Mutating a nanobody against a ComN-like regulator

The starting design is a nanobody of 123 residues, modelled against the ComN-like post-transcriptional regulator of Longibaculum muris, or possibly a single domain of that protein.

Target sequence: MNTEEMMNQIEILCTSLSKKNYAEHIQKGYNLLKEWYDLGYKKDDVYHILHQYYQNLDDELISDFIADLMDNIVGWCSPQMRIWKD

Starting nanobody: QVQLVETGGGLVQAGGSLRLSCAASGSTFSIKAMGWFRQAPGKEREFVATIKLVSGYAYYADSVKGRFTISRDNGKNMVYLQMHSLKPEDTAIYYCAASLNRIIHSEGDYDYWGQGTQVTVSS

The two are predicted to dock like this:
């Protein structure tokens, strides 16, 4: 799986994103991050891909969604929820 | 600029409940996330909970998960921290904080801070 295919999976979640399904879509995004970790992708590479996508967004809900995925990589999640262990 | 004012602190018995409120005023349209931090005597300030204001998605420190709930009322520029099953170790000054950023990884990503409200949990 290459970076284009990785972002296509995330974009599918963004296309149908709503306030009603937001939490469900976060869980799906988190599971995608787990799959990418299991395939051997590095934390900084995944973060960079998401950050590049984020920088070009103008939709506030999608921006929150991508920021929440990035925060799950490096930020507020509990240590046992963190996919990439330091 | 943004001003944050916390209310709702006080003295409560262990096992009790308390609700903190944070009112934001000023240039509030720029705020993307609001949260709560706390500082016990002799300890560093620590993360408690945060909420992204557009999505309403919330994060919690492990020590408060299942006991605390953060919520927002964007129409009133208010954020709340509902605390249940309080323990003596929850005793601290609770600070409201606001971020102009959606990507937030640490205390340093919060741009505005309230003066704090004392919560004391007696055994």
């Amino acid at each position: 799986m290459n970076t284009e295919e990785m972002m296509n999976q995330i974009e599918i979640l963004c296309t149908s994103l709503s306030k009603k399904n937001y939490a469900e879509h976060i869980q799906k995004g988190y599971n995608l991050l787990k799959e990418w970790y299991d395939l051997g992708y590095k934390k900084d590479d995944v973060y960079h891909i998401l950050h590049q996508y984020y920088q070009n967004l103008d939709d506030e809900l999608i921006s929150d969604f991508i920021a929440d995925l990035m925060d799950n990589i490096v930020g507020w999640c509990s240590p046992q929820m963190r996919i990439w262990k330091d | 600029q943004v001003q944050l004012v916390e209310t709702g602190g006080g003295l409560v018995q262990a096992g009790g409940s308390l609700r903190l409120s944070c009112a934001a005023s000023g240039s509030t349209f720029s705020i993307k996330a609001m949260g709560w931090f706390r500082q016990a005597p002799g300890k560093e300030r620590e993360f408690v909970a945060t909420i992204k204001l557009v999505s309403g998605y919330a994060y919690y420190a492990d020590s408060v998960k299942g006991r605390f709930t953060i919520s927002r009322d964007n129409g009133k520029n208010m954020v709340y921290l509902q605390m249940h099953s309080l323990k003596p170790e929850d005793t601290a000054i609770y600070y409201c904080a606001a971020s102009l950023n959606r990507i937030i990884h640490s205390e340093g990503d919060y741009d505005y801070w309230g003066q704090g409200t004392q919560v004391t949990v007696s055994s």

Residues are numbered sequentially along each chain, without an antibody numbering scheme. Every structure and every change in binding described here is computed, and none is measured.

The nanobody sits against a helical, acidic face of the target and a neighbouring loop. From CDR2, Lys52 forms salt bridges with the target's Asp68 and Asp71, Ser55 hydrogen bonds to Asp64, and Tyr59 hydrogen bonds to Asp68. Its Val54 lies against the target's Glu60 and Leu61, and its Tyr57 against Tyr22 and Ile26. Lys32 of CDR1 also pairs with Glu60.

CDR3 runs from Arg102, near the target's Glu60 and Asp64, through Ile103 and Ile104 to His105, beside the target's Tyr47. The loop residue Trp76 of the target is surrounded by the nanobody's Phe37, Phe47, Ile104 and Tyr110. Each candidate below adds one mutation to the working design, meaning the best so far, and is compared with it.

1. The mutation is aspartate in place of Ser55, and the predicted hold on the target is much looser. In CDR2 of the starting design, this serine rests against the target's Tyr22 and Asp64, bonding to Asp64 through both its hydroxyl and its backbone. The candidate has no reliable bound structure, so any explanation is an inference from the old contacts. Aspartate probably suffers from replacing a hydrogen bond donor with a larger, negative group right beside a target carboxylate.

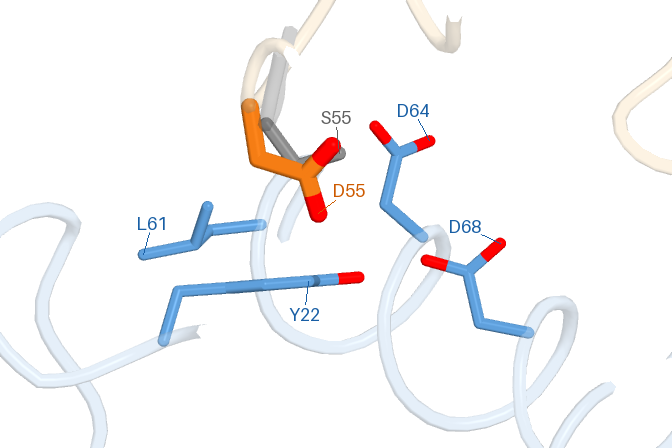
Aspartate in place of Ser55, laid onto the earlier pose near the target's Tyr22, Leu61, Asp64 and Asp68, with the old side chain gray, the new one orange and target residues blue. Only one of the repeated predictions is pictured each time, with dashes for its possible hydrogen bonds; the text goes by what most predictions agree on, which may be fewer bonds.

2. With asparagine in place of Ser55, the model expects binding to fall sharply, and again it cannot place the nanobody with confidence. Asparagine is neutral and can donate hydrogen bonds, so charge repulsion cannot be the whole problem at this position. More likely, the space between the target's Tyr22 and Asp64 suits a short hydroxyl side chain better than a longer amide. Ser55 stays.

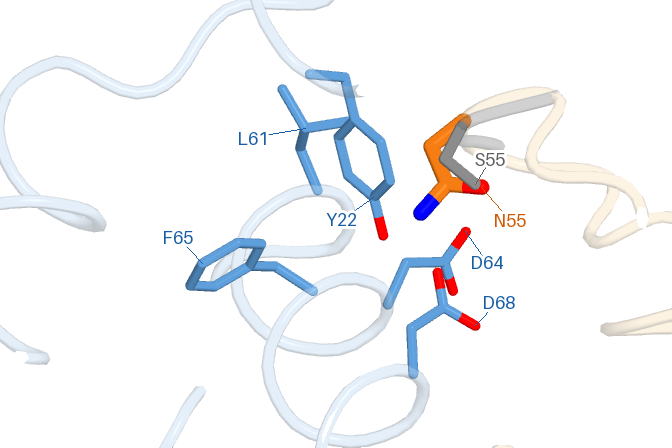
Asparagine in place of Ser55, laid onto the earlier pose among the target's Tyr22, Leu61, Asp64, Phe65 and Asp68.

3. Serine in place of Ile104 shifts predicted binding very unfavorably. This CDR3 isoleucine makes backbone hydrogen bonds to the target's Asp71 and Trp76, and it lies against Trp76. No dependable pose emerges for the mutant. Serine could in principle make the same backbone bonds, which points to the loss of nonpolar cover for the tryptophan as the likely cost.

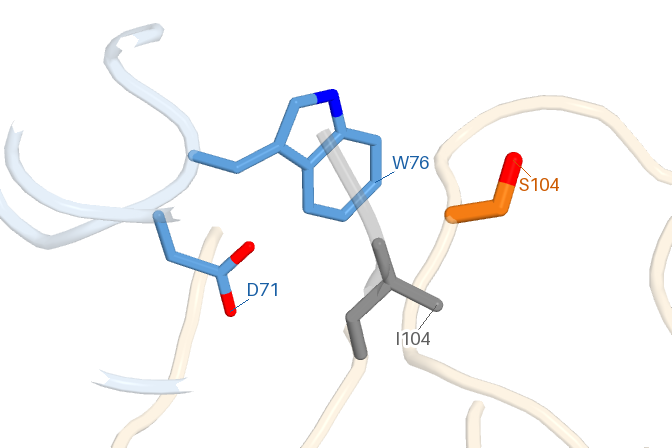
Serine in place of Ile104, shown with the target's Asp71 and Trp76.

4. By the calculation, proline in place of Ile103 appears to compromise binding severely. The isoleucine, also in CDR3, nestles against the target's Tyr54, Ala67 and Met70, a largely nonpolar patch. The mutant's position on the target is left unresolved. Proline has less reach, lacks a backbone NH and restricts the chain, so it may both underfill the patch and distort the loop.

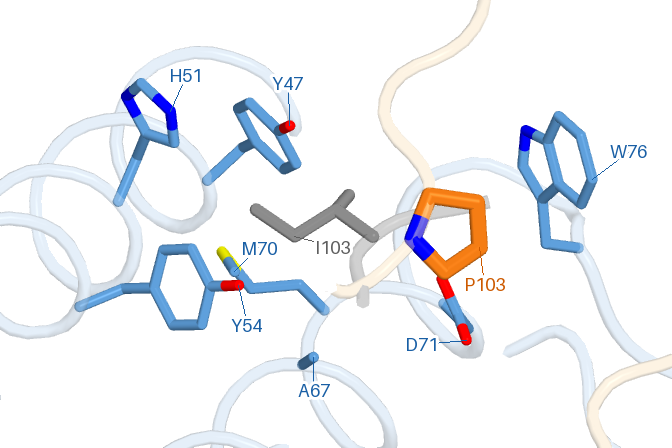
Proline in place of Ile103, with the target's Tyr54, Ala67, Met70 and neighbouring residues.

5. The mutation is aspartate in place of Glu107, and the modelled hold on the target is tighter. This CDR3 residue only grazes the target's Trp76, both before and after. The mutation keeps the negative charge and shortens the side chain by one methylene, and the contacts do not explain the gain. Asp107 enters the working design and is present in every later candidate.

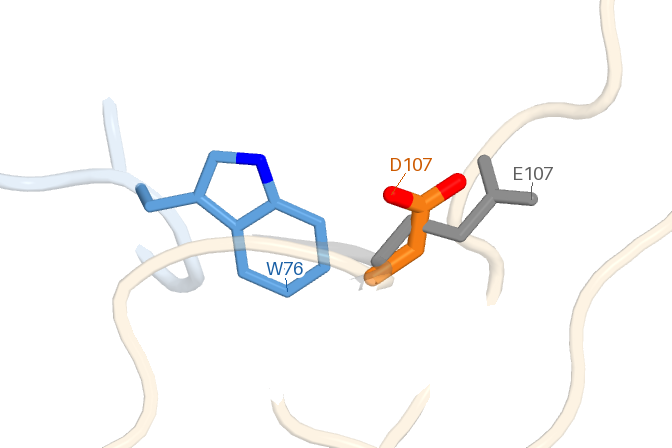
Aspartate in place of Glu107, beside the target's Trp76.

6. For arginine in place of His105, the model expects a large drop in binding. The CDR3 histidine hydrogen bonds to the target's Tyr47 and sits against Tyr47 and Val74. Arginine keeps the Val74 contact and makes a backbone hydrogen bond to Trp76, but it no longer engages Tyr47. Elsewhere, the nanobody's Asp62 gains a hydrogen bond to the target's Gln80, while its Ile104 comes away from Trp76 and Cys77 and its Tyr110 from Trp76. The long side chain seems both to miss the tyrosine and to unsettle the packing around the tryptophan.

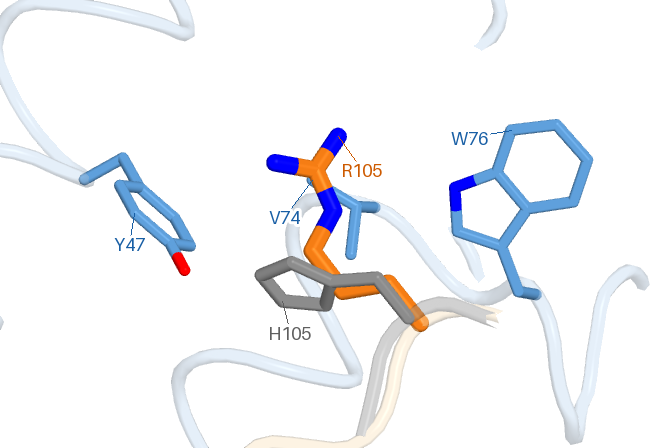
Arginine in place of His105, with the target's Tyr47, Val74 and Trp76.

7. Glycine in place of Arg102, when added to the working design, shifts computed binding very unfavorably. This CDR3 arginine forms salt bridges with the target's Glu60 and Asp64 and also lies along Tyr54 and Ser63. With glycine, no convincing complex is predicted. Removing the side chain takes away charge, hydrogen bonding and packing together, and it may loosen the loop as well, so this candidate alone cannot show which matters.

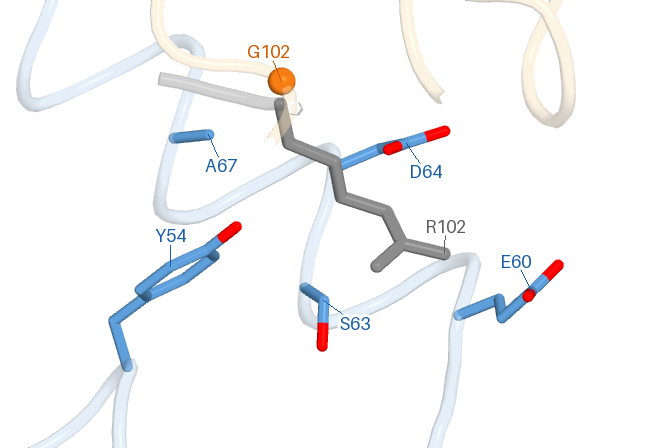
Glycine in place of Arg102, facing the target's Tyr54, Glu60, Ser63, Asp64 and Ala67.

8. In the prediction, threonine in place of Ser55 appears to weaken binding greatly, leaving no trustworthy pose. Threonine retains the hydroxyl that serine offers to the target's Asp64 and adds only a methyl group. The result suggests that there is little spare room by the target's Tyr22, or that a branched side chain disturbs the local shape of CDR2.

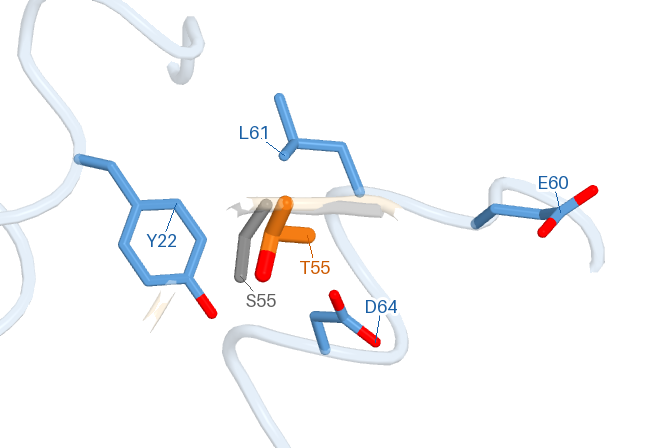
Threonine in place of Ser55, laid onto the earlier pose near the target's Tyr22, Glu60, Leu61 and Asp64.

9. The mutation is tryptophan in place of Ser55, and the predicted hold is far looser. An indole ring might in principle stack on the target's Tyr22, but the model settles on no clear binding arrangement. All four replacements are larger than serine and all fare badly, whether charged, polar or aromatic. A snug site that needs a small partner for the target's Asp64 is the simplest reading.

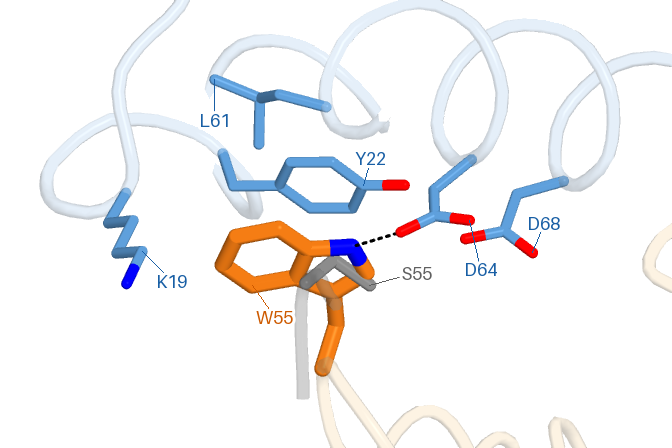
Tryptophan in place of Ser55, with the target's Lys19, Tyr22, Leu61, Asp64 and Asp68.

10. With aspartate in place of Ser106, the model expects binding to fall. Both side chains merely brush the target's Trp76 from the edge of CDR3, and the contacts change elsewhere. The nanobody's Lys52 gains a salt bridge, and its Ile104 a backbone hydrogen bond, to the target's Asp71. Meanwhile its Tyr59 loses contact with the target's Ser78, and its Ile104 with Cys77. Weaker packing against that target loop may outweigh the polar gains, so Ser106 is kept.

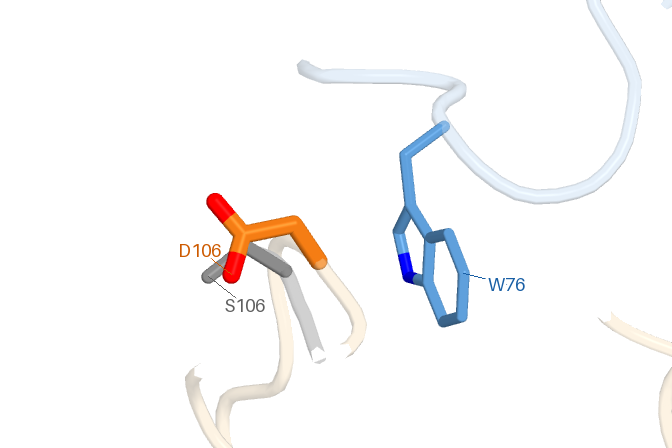
Aspartate in place of Ser106, next to the target's Trp76.

11. Histidine in place of Tyr59 leaves predicted binding about where it was. In the working design, this CDR2 tyrosine hydrogen bonds to the target's Asp68 and lies against Asp68, Cys77 and Ser78. Histidine keeps the Asp68 and Cys77 contacts, gives up Ser78, and both touches and hydrogen bonds to Asp71. The nanobody's Lys52 also settles against the target's Ala67 and Asp68, and its Asp62 bonds to Ser78, while its Ile104 loses Cys77. The trades appear to cancel, suggesting that either hydrogen bonding ring can serve here. Tyr59 remains in the working design.

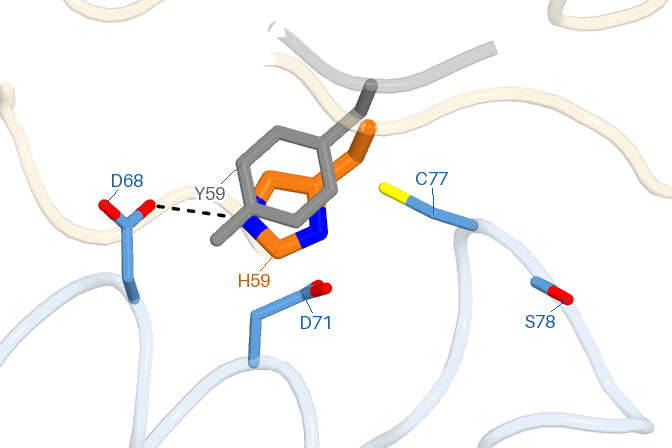
Histidine in place of Tyr59, with the target's Asp68, Asp71, Cys77 and Ser78.

12. As modelled, asparagine in place of Ser106 appears to compromise binding. Asparagine makes fuller contact with the target's Trp76 than serine does. In addition, the nanobody's Asp62 meets the target's Ser78, and its Ile104 gains a backbone hydrogen bond to Asp71. However, its Tyr59 parts from the target's Cys77 and Ser78, and its Ile104 from Cys77. Both replacements for Ser106 thus cost packing on the same loop, which suggests that size matters more than charge at this position.

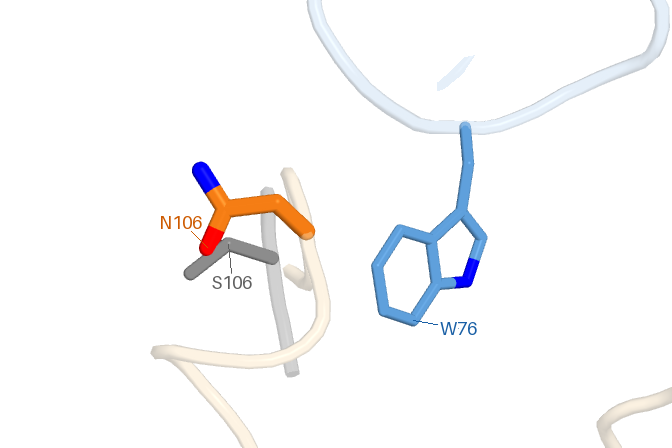
Asparagine in place of Ser106, alongside the target's Trp76.

13. The mutation is phenylalanine in place of His105, and the computed hold is much looser, with no well-defined pose. Phenylalanine keeps a flat ring for the target's Tyr47 and Val74, but it is bulkier than histidine and has no ring nitrogen to hydrogen bond with Tyr47. Taken with the arginine result, this suggests that the site wants compact shape and a well-placed polar atom together.

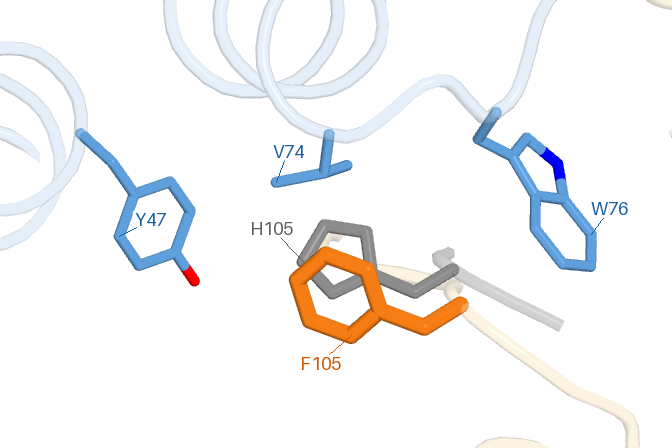
Phenylalanine in place of His105, with the target's Tyr47, Val74 and Trp76.

14. For asparagine in place of Arg102, the model expects binding to rise. The salt bridges to the target's Glu60 and Asp64 disappear. Instead, the shorter amide hydrogen bonds to Tyr54, Ser63 and Asp64, bonds to the backbone of Ser63, and sits against Tyr54 and Ala67. The target's Asp71 also gains a salt bridge from the nanobody's Lys52 and a backbone hydrogen bond from its Ile104, while the nanobody's His105 reaches Met70. A compact polar side chain may let CDR3 seat more closely, while still supplying the bonds that glycine cannot. Asn102 joins Asp107 in the working design.

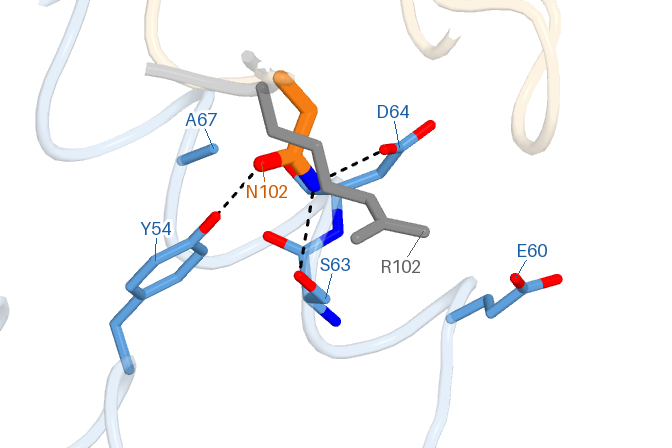
Asparagine in place of Arg102, among the target's Tyr54, Glu60, Ser63, Asp64 and Ala67.

15. Histidine in place of Asn102 leaves the working design's predicted binding essentially unchanged. The ring hydrogen bonds to the target's Glu60 and Asp64 and lies against Tyr54, Glu60 and Ser63, giving up asparagine's bonds to Tyr54 and Ser63 and its contact with Ala67. The nanobody's Lys52 now touches the target's Asp64, but the Asp71 and Met70 contacts that arrived with asparagine are lost. Those contacts therefore seem dispensable. What the two side chains share is moderate size and hydrogen bonding to Asp64, a likelier basis for their similar showing. Asn102 is retained.

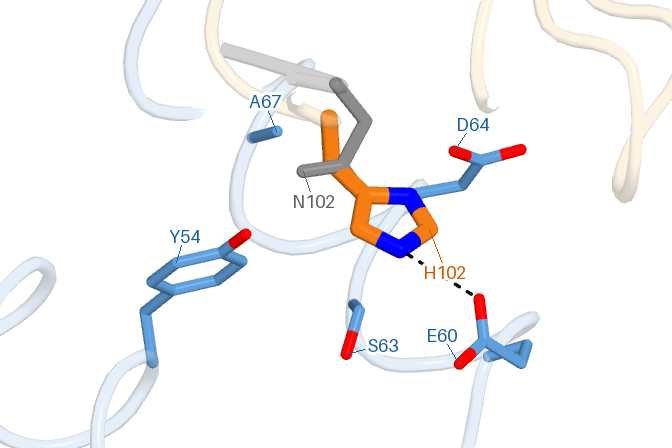
Histidine in place of Asn102, with the target's Tyr54, Glu60, Ser63, Asp64 and Ala67.

16. By the calculation, leucine in place of Lys52 appears to damage binding severely. This CDR2 lysine forms salt bridges with the target's Asp68 and Asp71, and without it the model finds no credible placement for the nanobody. Leucine would probably cover these carboxylates while offering neither a countercharge nor a hydrogen bond, which makes their removal from water costly.

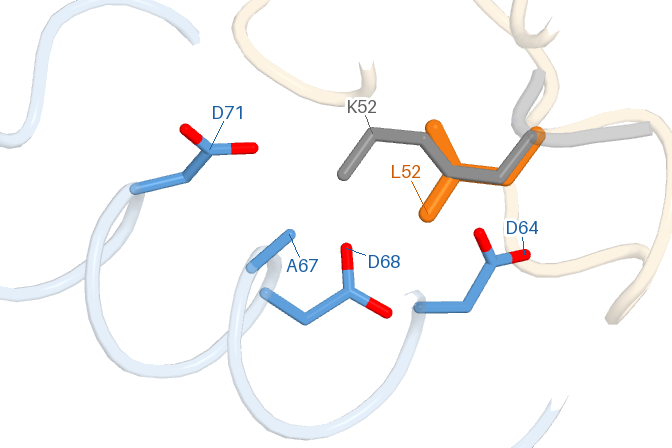
Leucine in place of Lys52, laid onto the earlier pose near the target's Asp64, Ala67, Asp68 and Asp71.

17. The mutation is phenylalanine in place of Ile103, and the predicted hold is far looser. The isoleucine fits against the target's Tyr54, Ala67 and Met70, whereas the mutant yields no reliable complex. Phenylalanine is also hydrophobic, so that property alone seems insufficient. With proline faring badly too, the patch appears to select for isoleucine's size and branched shape.

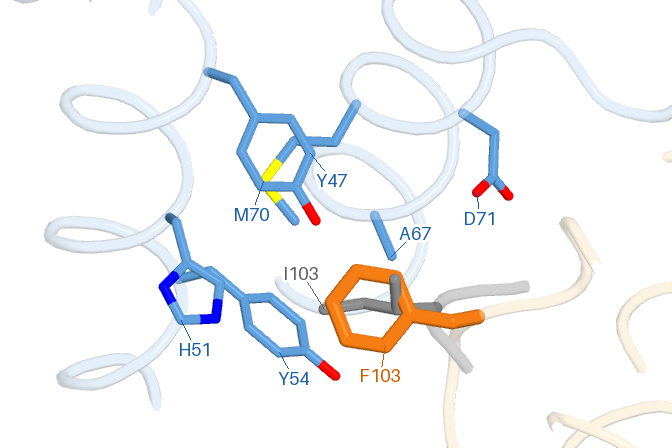
Phenylalanine in place of Ile103, with the target's Tyr54, Ala67, Met70 and surrounding residues.

The best design overall is candidate 14, which carries aspartate in place of Glu107 and asparagine in place of Arg102. It is predicted to bind far better than the starting design, and its interface is modelled with confidence.

Final nanobody: QVQLVETGGGLVQAGGSLRLSCAASGSTFSIKAMGWFRQAPGKEREFVATIKLVSGYAYYADSVKGRFTISRDNGKNMVYLQMHSLKPEDTAIYYCAASLNNIIHSDGDYDYWGQGTQVTVSS

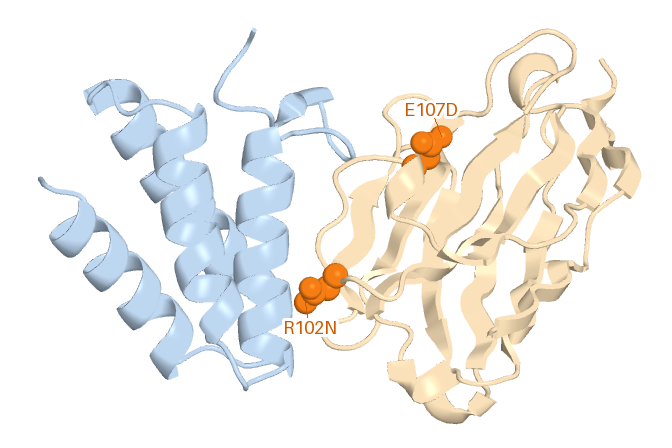
The whole final complex, with the target pale blue, the nanobody pale orange and the side chains that differ from the start as orange spheres.

Along the target's acidic helix, the predictions favor polar side chains of closely matched size. The nanobody's Lys52 supplies a positive charge for Asp68 and Asp71, and its Ser55 fits a small hydroxyl beside Asp64. Position 102 does best with a compact hydrogen bonder, asparagine or histidine, so an acidic surface does not always call for arginine. Position 59 accepts either tyrosine or histidine.

On the less polar surfaces, the predictions favor Ile103 against the target's Tyr54, Ala67 and Met70, Ile104 against its Trp76, and His105 bonded to its Tyr47. At the rim, they prefer serine at nanobody position 106 and, for no evident reason, aspartate at 107. They argue against enlarging Ser55 or Ser106, putting a nonpolar residue at 52, removing the side chain at 102, or changing the size and shape of residues 103 to 105.